The surface that this nanobody covers is made mostly of loops, together with a short stretch of helix and a little of one strand. It mixes prolines and other nonpolar groups with acidic side chains and exposed backbone. It belongs to a DUF3253 domain-containing protein from Camelimonas.

The target sequence: MQRRRGVGVHLGLEEAARALLRAAGEGELVDPAVIARAVGGEKPEGWGPLMQPLRLALVKLAHDGSVIIYRKGTPADPDTFRGLYKVGRGPNFDVWEI

The starting nanobody: EVQLVESGGGQVETGGSLRLSCQASGSISSIEYIAWFRQRPGKEREFVATIFWDVPLTTYGSSVKGRFTISRDNAKSTVYLQMNSLKPEDTAVYYCYAQLKGGRSWGQGTQVTVSS

Folding the sequences together gives this model.
């Protein structure tokens, strides 16, 4: 039986982040655990291990302006933030389309 | 509504410096942040820097961090991009961008040319 796909590796963490931010809408913030579940499934053993690589992917996206990291509703420095965070669309997100 | 006008572009030799200005007018209180972008001919627009209005935070793209500094004046209607240690790769049209509470606005761009 072929069940080797498991944890949704087809989407990739960056792709899932962009898709969920797009679905949430302009001005909305997304919990990184929601992004991790979209890739790793609803069970903690699937999504939990994705939280650290997801954090790294979101920092990379922040450096190219695609997202903004938020702490307690306020933009935070992607290089120094600590603790719980959410992510929102950045100036380089797909909002430049005509 | 916010209008943005860039200035300060020009030609400079490798290693030189330039300071760009972005003057904002209109509904200034609606600004959440100002950003600079740049676009080389035939290339996609690249993020350069952001300055947030209500938080003392600036962020930079990887290719310019350490060389460029974004700031604003005390009147808070003008944003600057100080560009030091310029390289030929920095040659581009530079655009000012404003994120507003209810929309967005772009400037018309200013050309920066860095010669060898």
């Amino acid at each position: 039986m072929q069940r080797r796909r498991g944890v949704g590796v087809h989407l990739g963490l960056e792709e899932a982040a962009r898709a969920l931010l797009r679905a949430a809408g302009e001005g909305e913030l997304v919990d990184p655990a929601v992004i991790a579940r979209a890739v790793g499934g609803e069970k903690p053993e699937g999504w939990g291990p994705l939280m650290q690589p997801l954090r790294l992917a979101l920092v990379k996206l922040a450096h190219d302006g695609s997202v903004i990291i938020y702490r307690k509703g306020t933009p935070a420095d992607p290089d120094t933030f600590r603790g719980l965070y959410k992510v929102g669309r950045g100036p380089n997100f797909d909002v430049w389309e005509i | 509504e916010v209008q943005l006008v860039e200035s300060g572009g020009g030609q400079v030799e490798t290693g030189g410096s330039l300071r760009l200005s972005c003057q904002a007018s209109g509904s200034i209180s609606s600004i959440e942040y100002i950003a600079w972008f740049r676009q080389r001919p035939g290339k996609e627009r690249e993020f350069v820097a952001t300055i947030f209005w209500d938080v003392p935070l600036t962020t930079y793209g990887s290719s310019v961090k350490g060389r460029f500094t974004i700031s604003r004046d005390n009147a808070k209607s003008t944003v600057y991009l100080q560009m030091n240690s310029l390289k030929p790769e920095d040659t581009a049209v530079y655009y000012c961008y404003a994120q507003l509470k209810g929309g967005r606005s772009w400037g018309q761009g200013t050309q920066v040319t860095v010669s060898s």

All structures and binding outcomes described here come from computation, not from measurement. Residues are numbered sequentially along each chain, not by an antibody scheme. Each mutant is compared with the template, meaning the best design so far.

At the start, the binder's Y33, A35, F37, F47 and Y97 gather around target P91. Binder F52, V55 and L57 in CDR2 lie along target I68 and the loop from T74 to D77. Binder K65 and R104 form salt bridges with target D79 and E26, respectively.

## Isoleucine at 50

What happens when CDR2 is changed from T to I at position 50? Predicted binding is improved. Threonine only grazes target P91, whereas isoleucine rests against it. Trading a hydroxyl for more hydrocarbon probably suits the nonpolar proline ring. This mutant becomes the template.

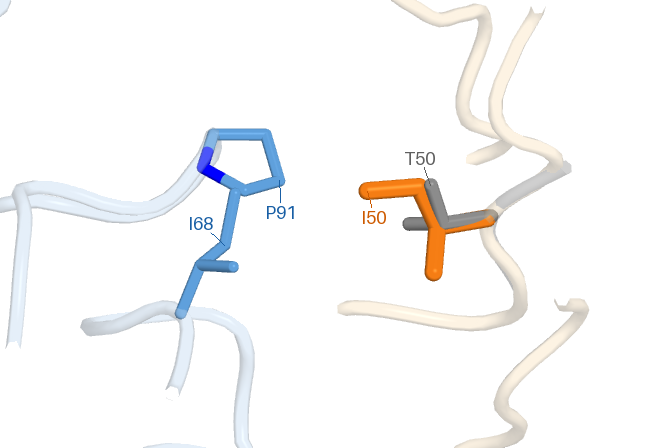
T to I at position 50 near target I68 and P91, with the old side chain gray, the new one orange and target residues blue. The close-ups each come from a single predicted structure, whose polar contacts are dashed; the text counts only contacts that most of the models share.

## Glycine at 33

How does the design respond to Y to G at position 33, in CDR1? Predicted binding is greatly reduced. The tyrosine touches both I68 and P91 of the target, while glycine, having no side chain, makes no lasting contact. The ring seems to be an important link between these nonpolar residues, and it stays.

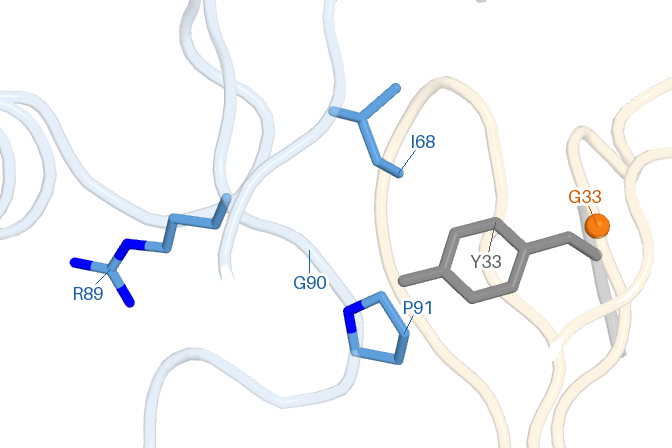
Y to G at position 33, with target I68, R89, G90 and P91.

## Valine at 52

What does F to V at position 52 do in CDR2? It sharply reduces predicted binding. Phenylalanine lies against target I68 and P75, but the valine mutant cannot be placed on the target with confidence. Valine may be too short to replace the ring, though there are no reliable contacts to check.

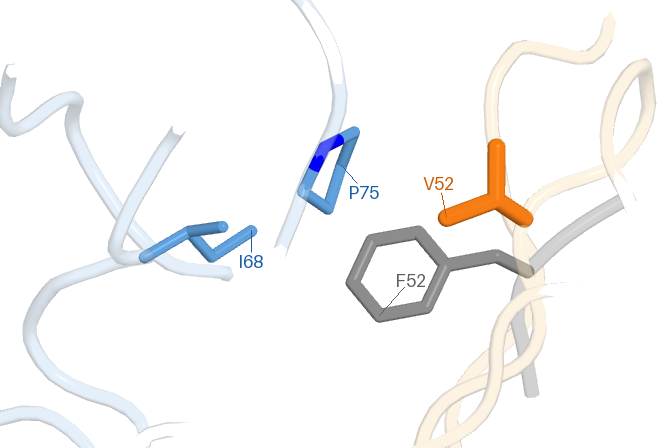
F to V at position 52, with target I68 and P75.

## Arginine at 57

What follows from L to R at position 57, further along CDR2? Predicted binding is essentially unchanged. Like leucine, arginine runs along target P75, A76 and D77, and it adds a hydrogen bond to the P75 backbone. The backbone of binder Y60 also gains a hydrogen bond to target H63. The new bonds bring no net advantage, perhaps because polar groups must shed water to form them. The template keeps leucine.

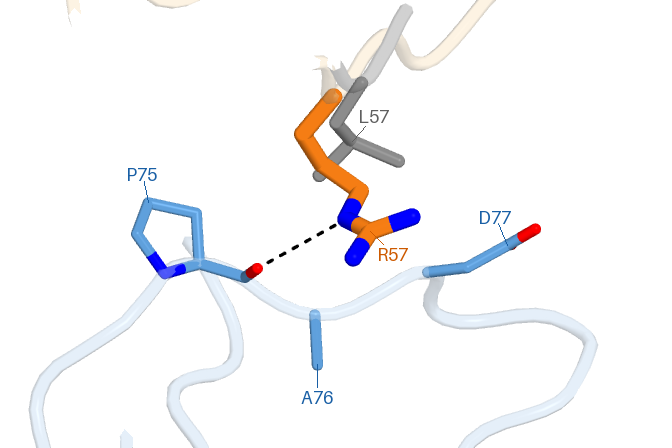
L to R at position 57, with target P75, A76 and D77.

## Methionine at 52

How does F to M at position 52 fare? Predicted binding is again greatly reduced. Methionine reaches the same target residues as phenylalanine, I68 and P75, so the contacts alone do not explain the loss. A flexible chain may be a poor substitute for a flat, rigid ring.

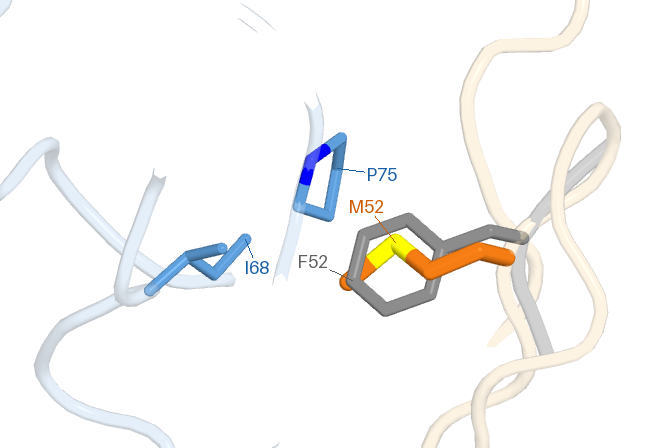
F to M at position 52, with target I68 and P75.

## Tyrosine at 50

What is the effect of I to Y at position 50? It reduces predicted binding. Tyrosine still meets target P91, and binder F47 picks up target N92. However, binder V55 leaves target T74, binder Y97 leaves P91, and the salt bridge from binder K65 to target D79 breaks. Such scattered losses suggest that the larger ring shifts the whole binder, so isoleucine stays.

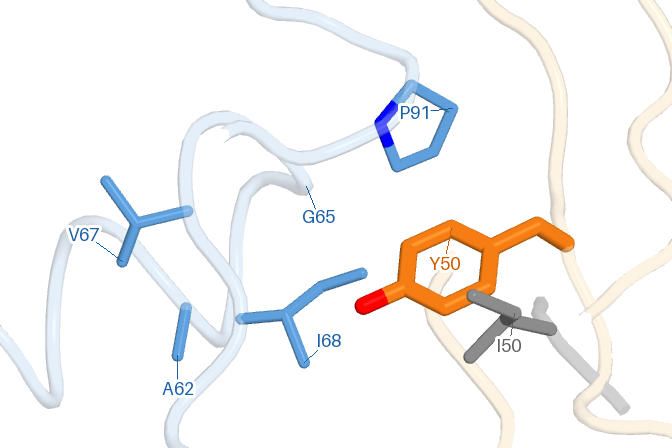
I to Y at position 50, with target A62, G65, V67, I68 and P91.

## Leucine at 97

In CDR3, what comes of Y to L at position 97? Predicted binding is improved. Both side chains touch target P91, but the neighbours rearrange. Binder R104 gives up its salt bridge with target E26 and hydrogen-bonds to the backbone of target G90 and P91, while binder F47 gains contact with target N92. The smaller leucine may leave room for the arginine to approach this loop. The template now carries I50 and L97.

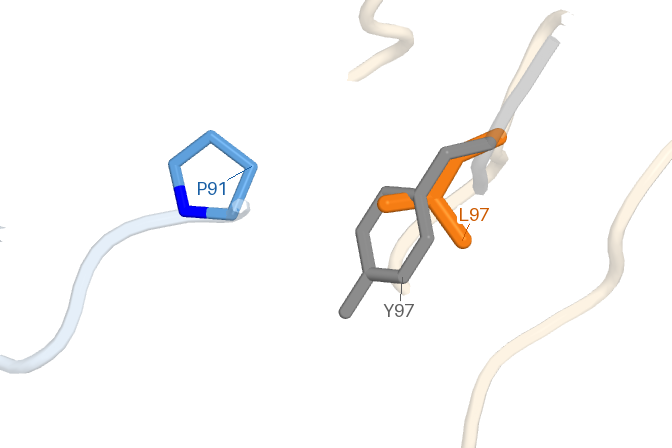
Y to L at position 97, with target P91.

## Tyrosine at 104

What about R to Y at position 104, also in CDR3? Predicted binding is reduced by a wide margin. Arginine leans on target P91 and bonds to the backbone there and at G90, whereas tyrosine merely brushes target D94. Binder F47 also loses target N92, and binder L97 loses P91. The ring apparently cannot mimic arginine's long, flexible hydrogen-bond donor, and may disturb its neighbours too.

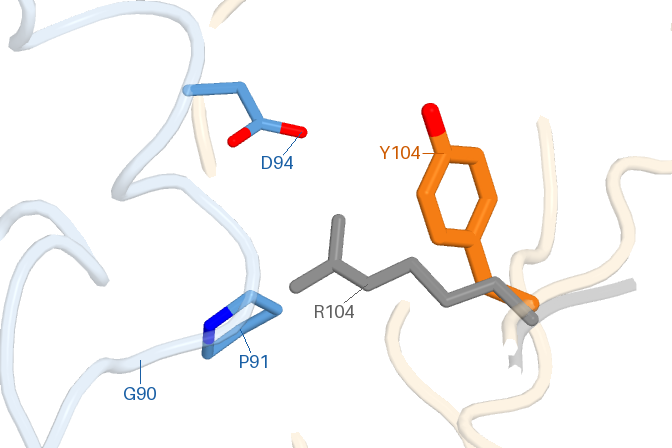
R to Y at position 104, with target G90, P91 and D94.

## Isoleucine at 33

Where does Y to I at position 33 lead? To greatly reduced predicted binding. Isoleucine hardly reaches target I68 and misses P91, both of which tyrosine covers. Binder F47 also loses P91, and binder Q99 loses a hydrogen bond to target E26. Nonpolar character alone seems insufficient without the right reach and shape.

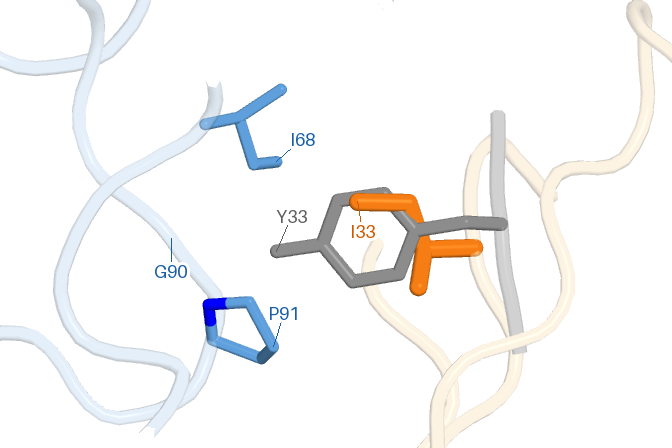
Y to I at position 33, with target I68, G90 and P91.

## Glycine at 33, with L97 present

What does Y to G at position 33 do now that the template has L97? Predicted binding is reduced, though less severely than before. Glycine again keeps neither of tyrosine's contacts with the target. This time binder E32 touches and hydrogen-bonds to target Y70, and binder Q99 trades its bond to target E26 for contact with I68. These neighbours may partly compensate, but the template keeps tyrosine.

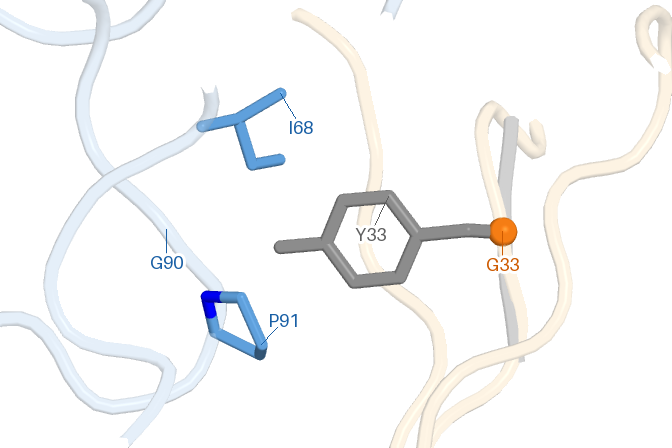
Y to G at position 33 in the L97 template, with target I68, G90 and P91.

## Isoleucine at 57

Does L to I at position 57, a swap between isomers, make a difference? Yes, predicted binding is improved. Isoleucine keeps leucine's contacts with target A76 and D77 but lets go of P75. Nearby, binder T59 settles against target H63, and the backbone of binder Y60 hydrogen-bonds to it.

Branching closer to the backbone may seat this stretch of the binder better against the target's helix. The Y60 bond is unlikely to be the whole reason, since it also appears with arginine at 57. I57 joins I50 and L97 in the template.

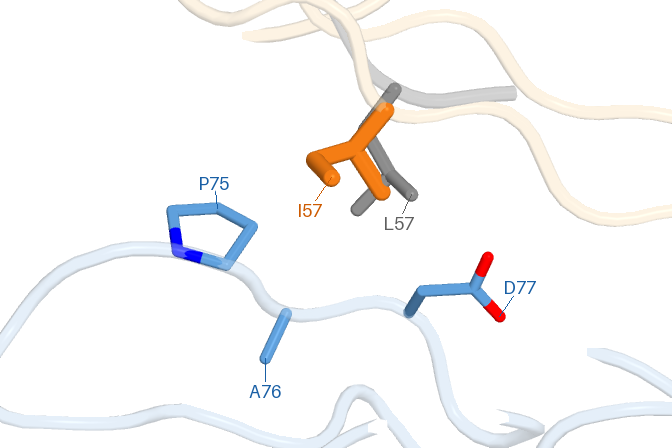
L to I at position 57, with target P75, A76 and D77.

## Tyrosine at 57

And what of I to Y at position 57? Predicted binding is strongly reduced. The contact moves from target A76 and D77 to P75 and A76, and binder T59 comes away from target H63. Given that the long but flexible arginine is tolerated, the difficulty is probably the ring's rigid bulk. Isoleucine stays.

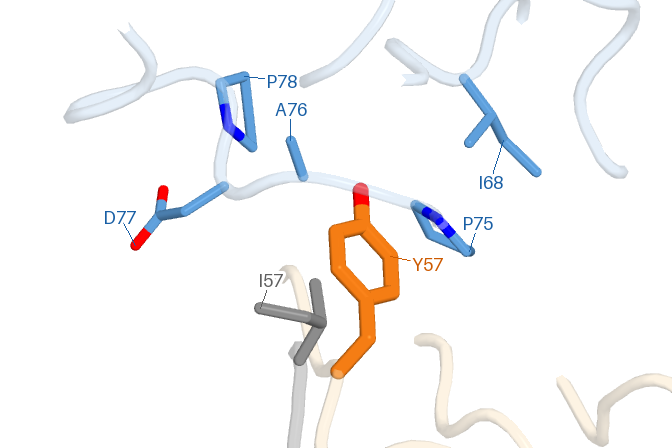
I to Y at position 57, with target I68, P75, A76, D77 and P78.

## Lysine at 33

How does the interface take Y to K at position 33? Predicted binding is heavily reduced, and the modelling finds no dependable arrangement of the complex. Tyrosine's partners on the target, I68 and P91, are nonpolar and would offer little to a charged amine, but that explanation rests on chemistry alone.

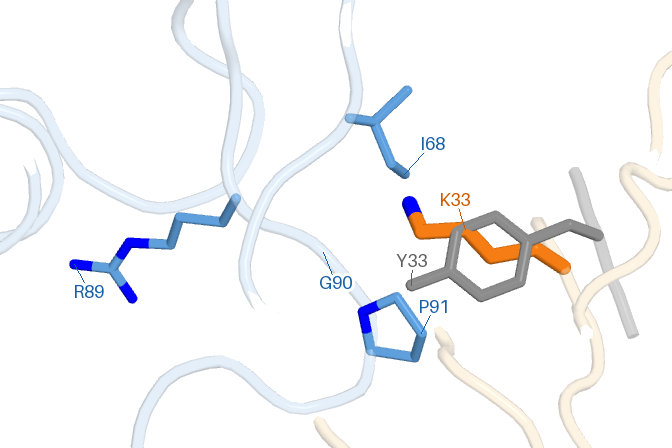
Y to K at position 33, with target I68, R89, G90 and P91.

## Methionine at 33

What results from Y to M at position 33? Predicted binding is reduced, although less than with isoleucine or lysine. Methionine preserves the contacts with target I68 and P91, yet binder F47 loses P91 and binder R104 loses its bond to the target's G90 backbone. The ring may help hold the loop where other binder residues can engage it.

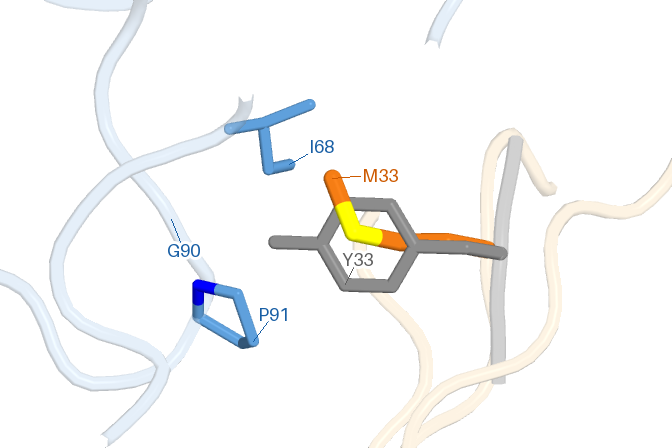
Y to M at position 33, with target I68, G90 and P91.

## Threonine at 52

What changes with F to T at position 52? There is a large reduction in predicted binding. Threonine keeps target P75 but not I68, which binder I50 now touches. Binder V55 loses P75, and binder Y60 loses its backbone bond to target H63. A small, partly polar side chain seems unable to span the surface that phenylalanine covers.

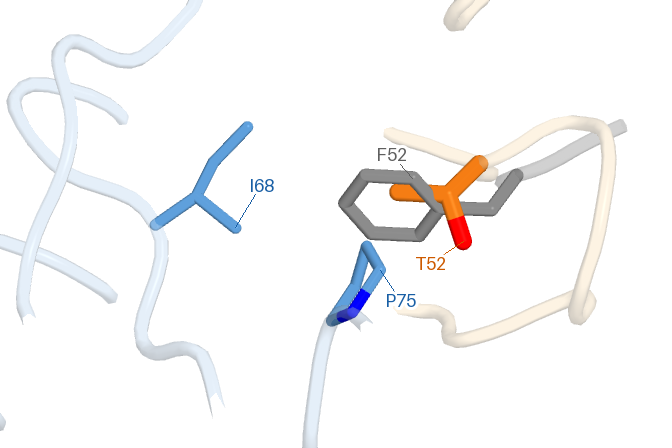
F to T at position 52, with target I68 and P75.

## Alanine at 33

How does Y to A at position 33 compare with the template? Predicted binding is reduced. The methyl group holds neither I68 nor P91 of the target, and binder F47 loses target N92. Still, alanine costs less than isoleucine or lysine, so leaving this space empty may be less harmful than filling it unsuitably.

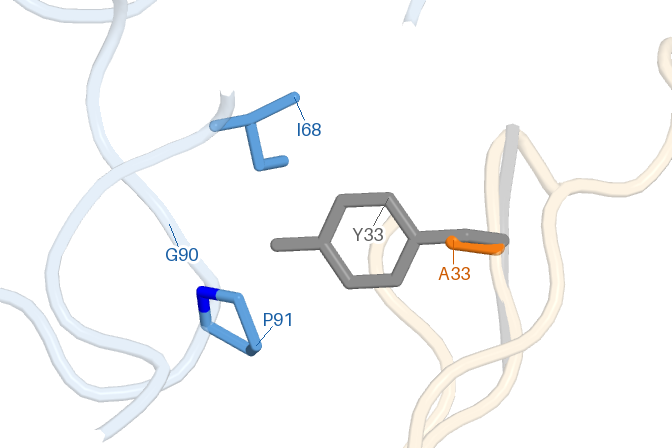
Y to A at position 33, with target I68, G90 and P91.

## Asparagine at 104

What does R to N at position 104 bring? The mutation reduces predicted binding. Arginine's bonds to the backbone of target G90 and P91 disappear, asparagine finds no stable partner on the target, and binder F47 loses target N92. Asparagine can donate hydrogen bonds but is probably too short to deliver them here.

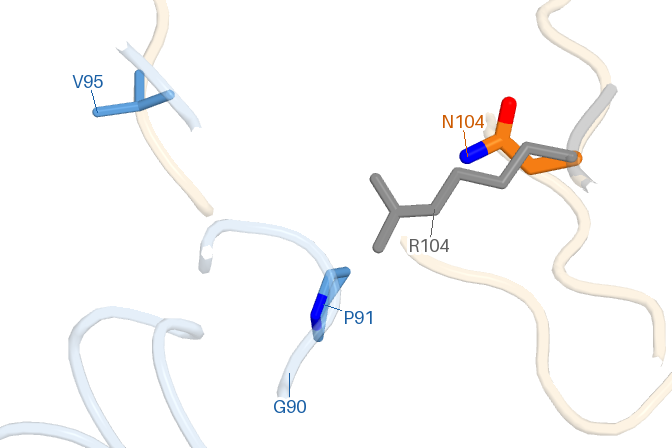
R to N at position 104, with target G90, P91 and V95.

## Proline at 52

What is the outcome of F to P at position 52? Predicted binding is much reduced. As with threonine, contact with target P75 survives, target I68 passes to binder I50, and binder V55 loses P75. Proline's small ring apparently lacks the reach of phenylalanine, and it may also constrain the CDR2 backbone.

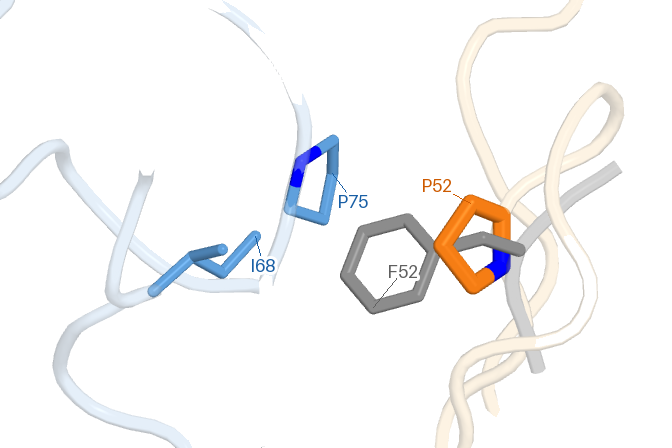
F to P at position 52, with target I68 and P75.

## Serine at 104

How does R to S at position 104 turn out? Predicted binding is reduced. Serine makes no persistent contact with the target, so arginine's hold on G90 and P91 is gone. No other contact is lost, which suggests that the arginine contributes directly. It stays in the template.

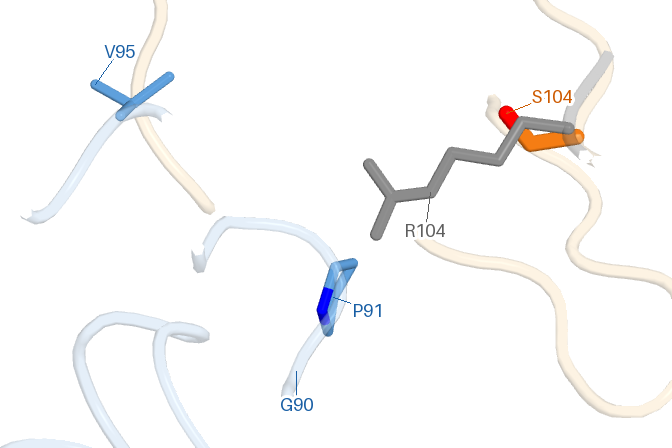
R to S at position 104, with target G90, P91 and V95.

## What the target wants

The best design combines T to I at position 50, Y to L at position 97 and L to I at position 57. Its predicted binding is greatly improved over the start, and its interface is modelled with confidence.

Its sequence: EVQLVESGGGQVETGGSLRLSCQASGSISSIEYIAWFRQRPGKEREFVAIIFWDVPITTYGSSVKGRFTISRDNAKSTVYLQMNSLKPEDTAVYYCLAQLKGGRSWGQGTQVTVSS

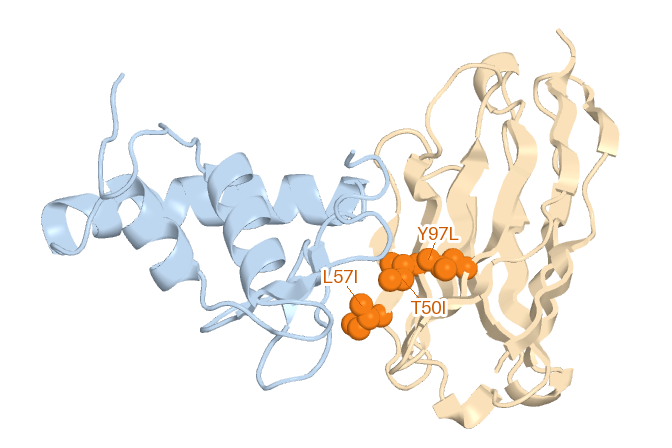
The whole final complex, with the target pale blue, the binder pale orange and the side chains that differ from the start as orange spheres.

The predictions favor a largely nonpolar pocket around target P91, formed by binder Y33, A35, F37, F47, I50 and L97. Positions 50 and 97 do best with medium-sized aliphatic side chains. Positions 33 and 52 favor their aromatic rings, with tyrosine spanning target I68 and P91 and phenylalanine spanning I68 and P75, although no other aromatic is tried at either.

At the edges, the predictions favor isoleucine at 57, beside target A76 and D77, and arginine at 104, long enough to bond to the target's backbone at G90 and P91. Binder T59 and Y60 meet target H63, and binder K65 pairs with target D79, but these positions are not tested by mutation.

The choices to avoid, by these predictions, are tyrosine at 50, 57, 97 or 104, non-aromatic replacements at 33 or 52, and short polar side chains at 104.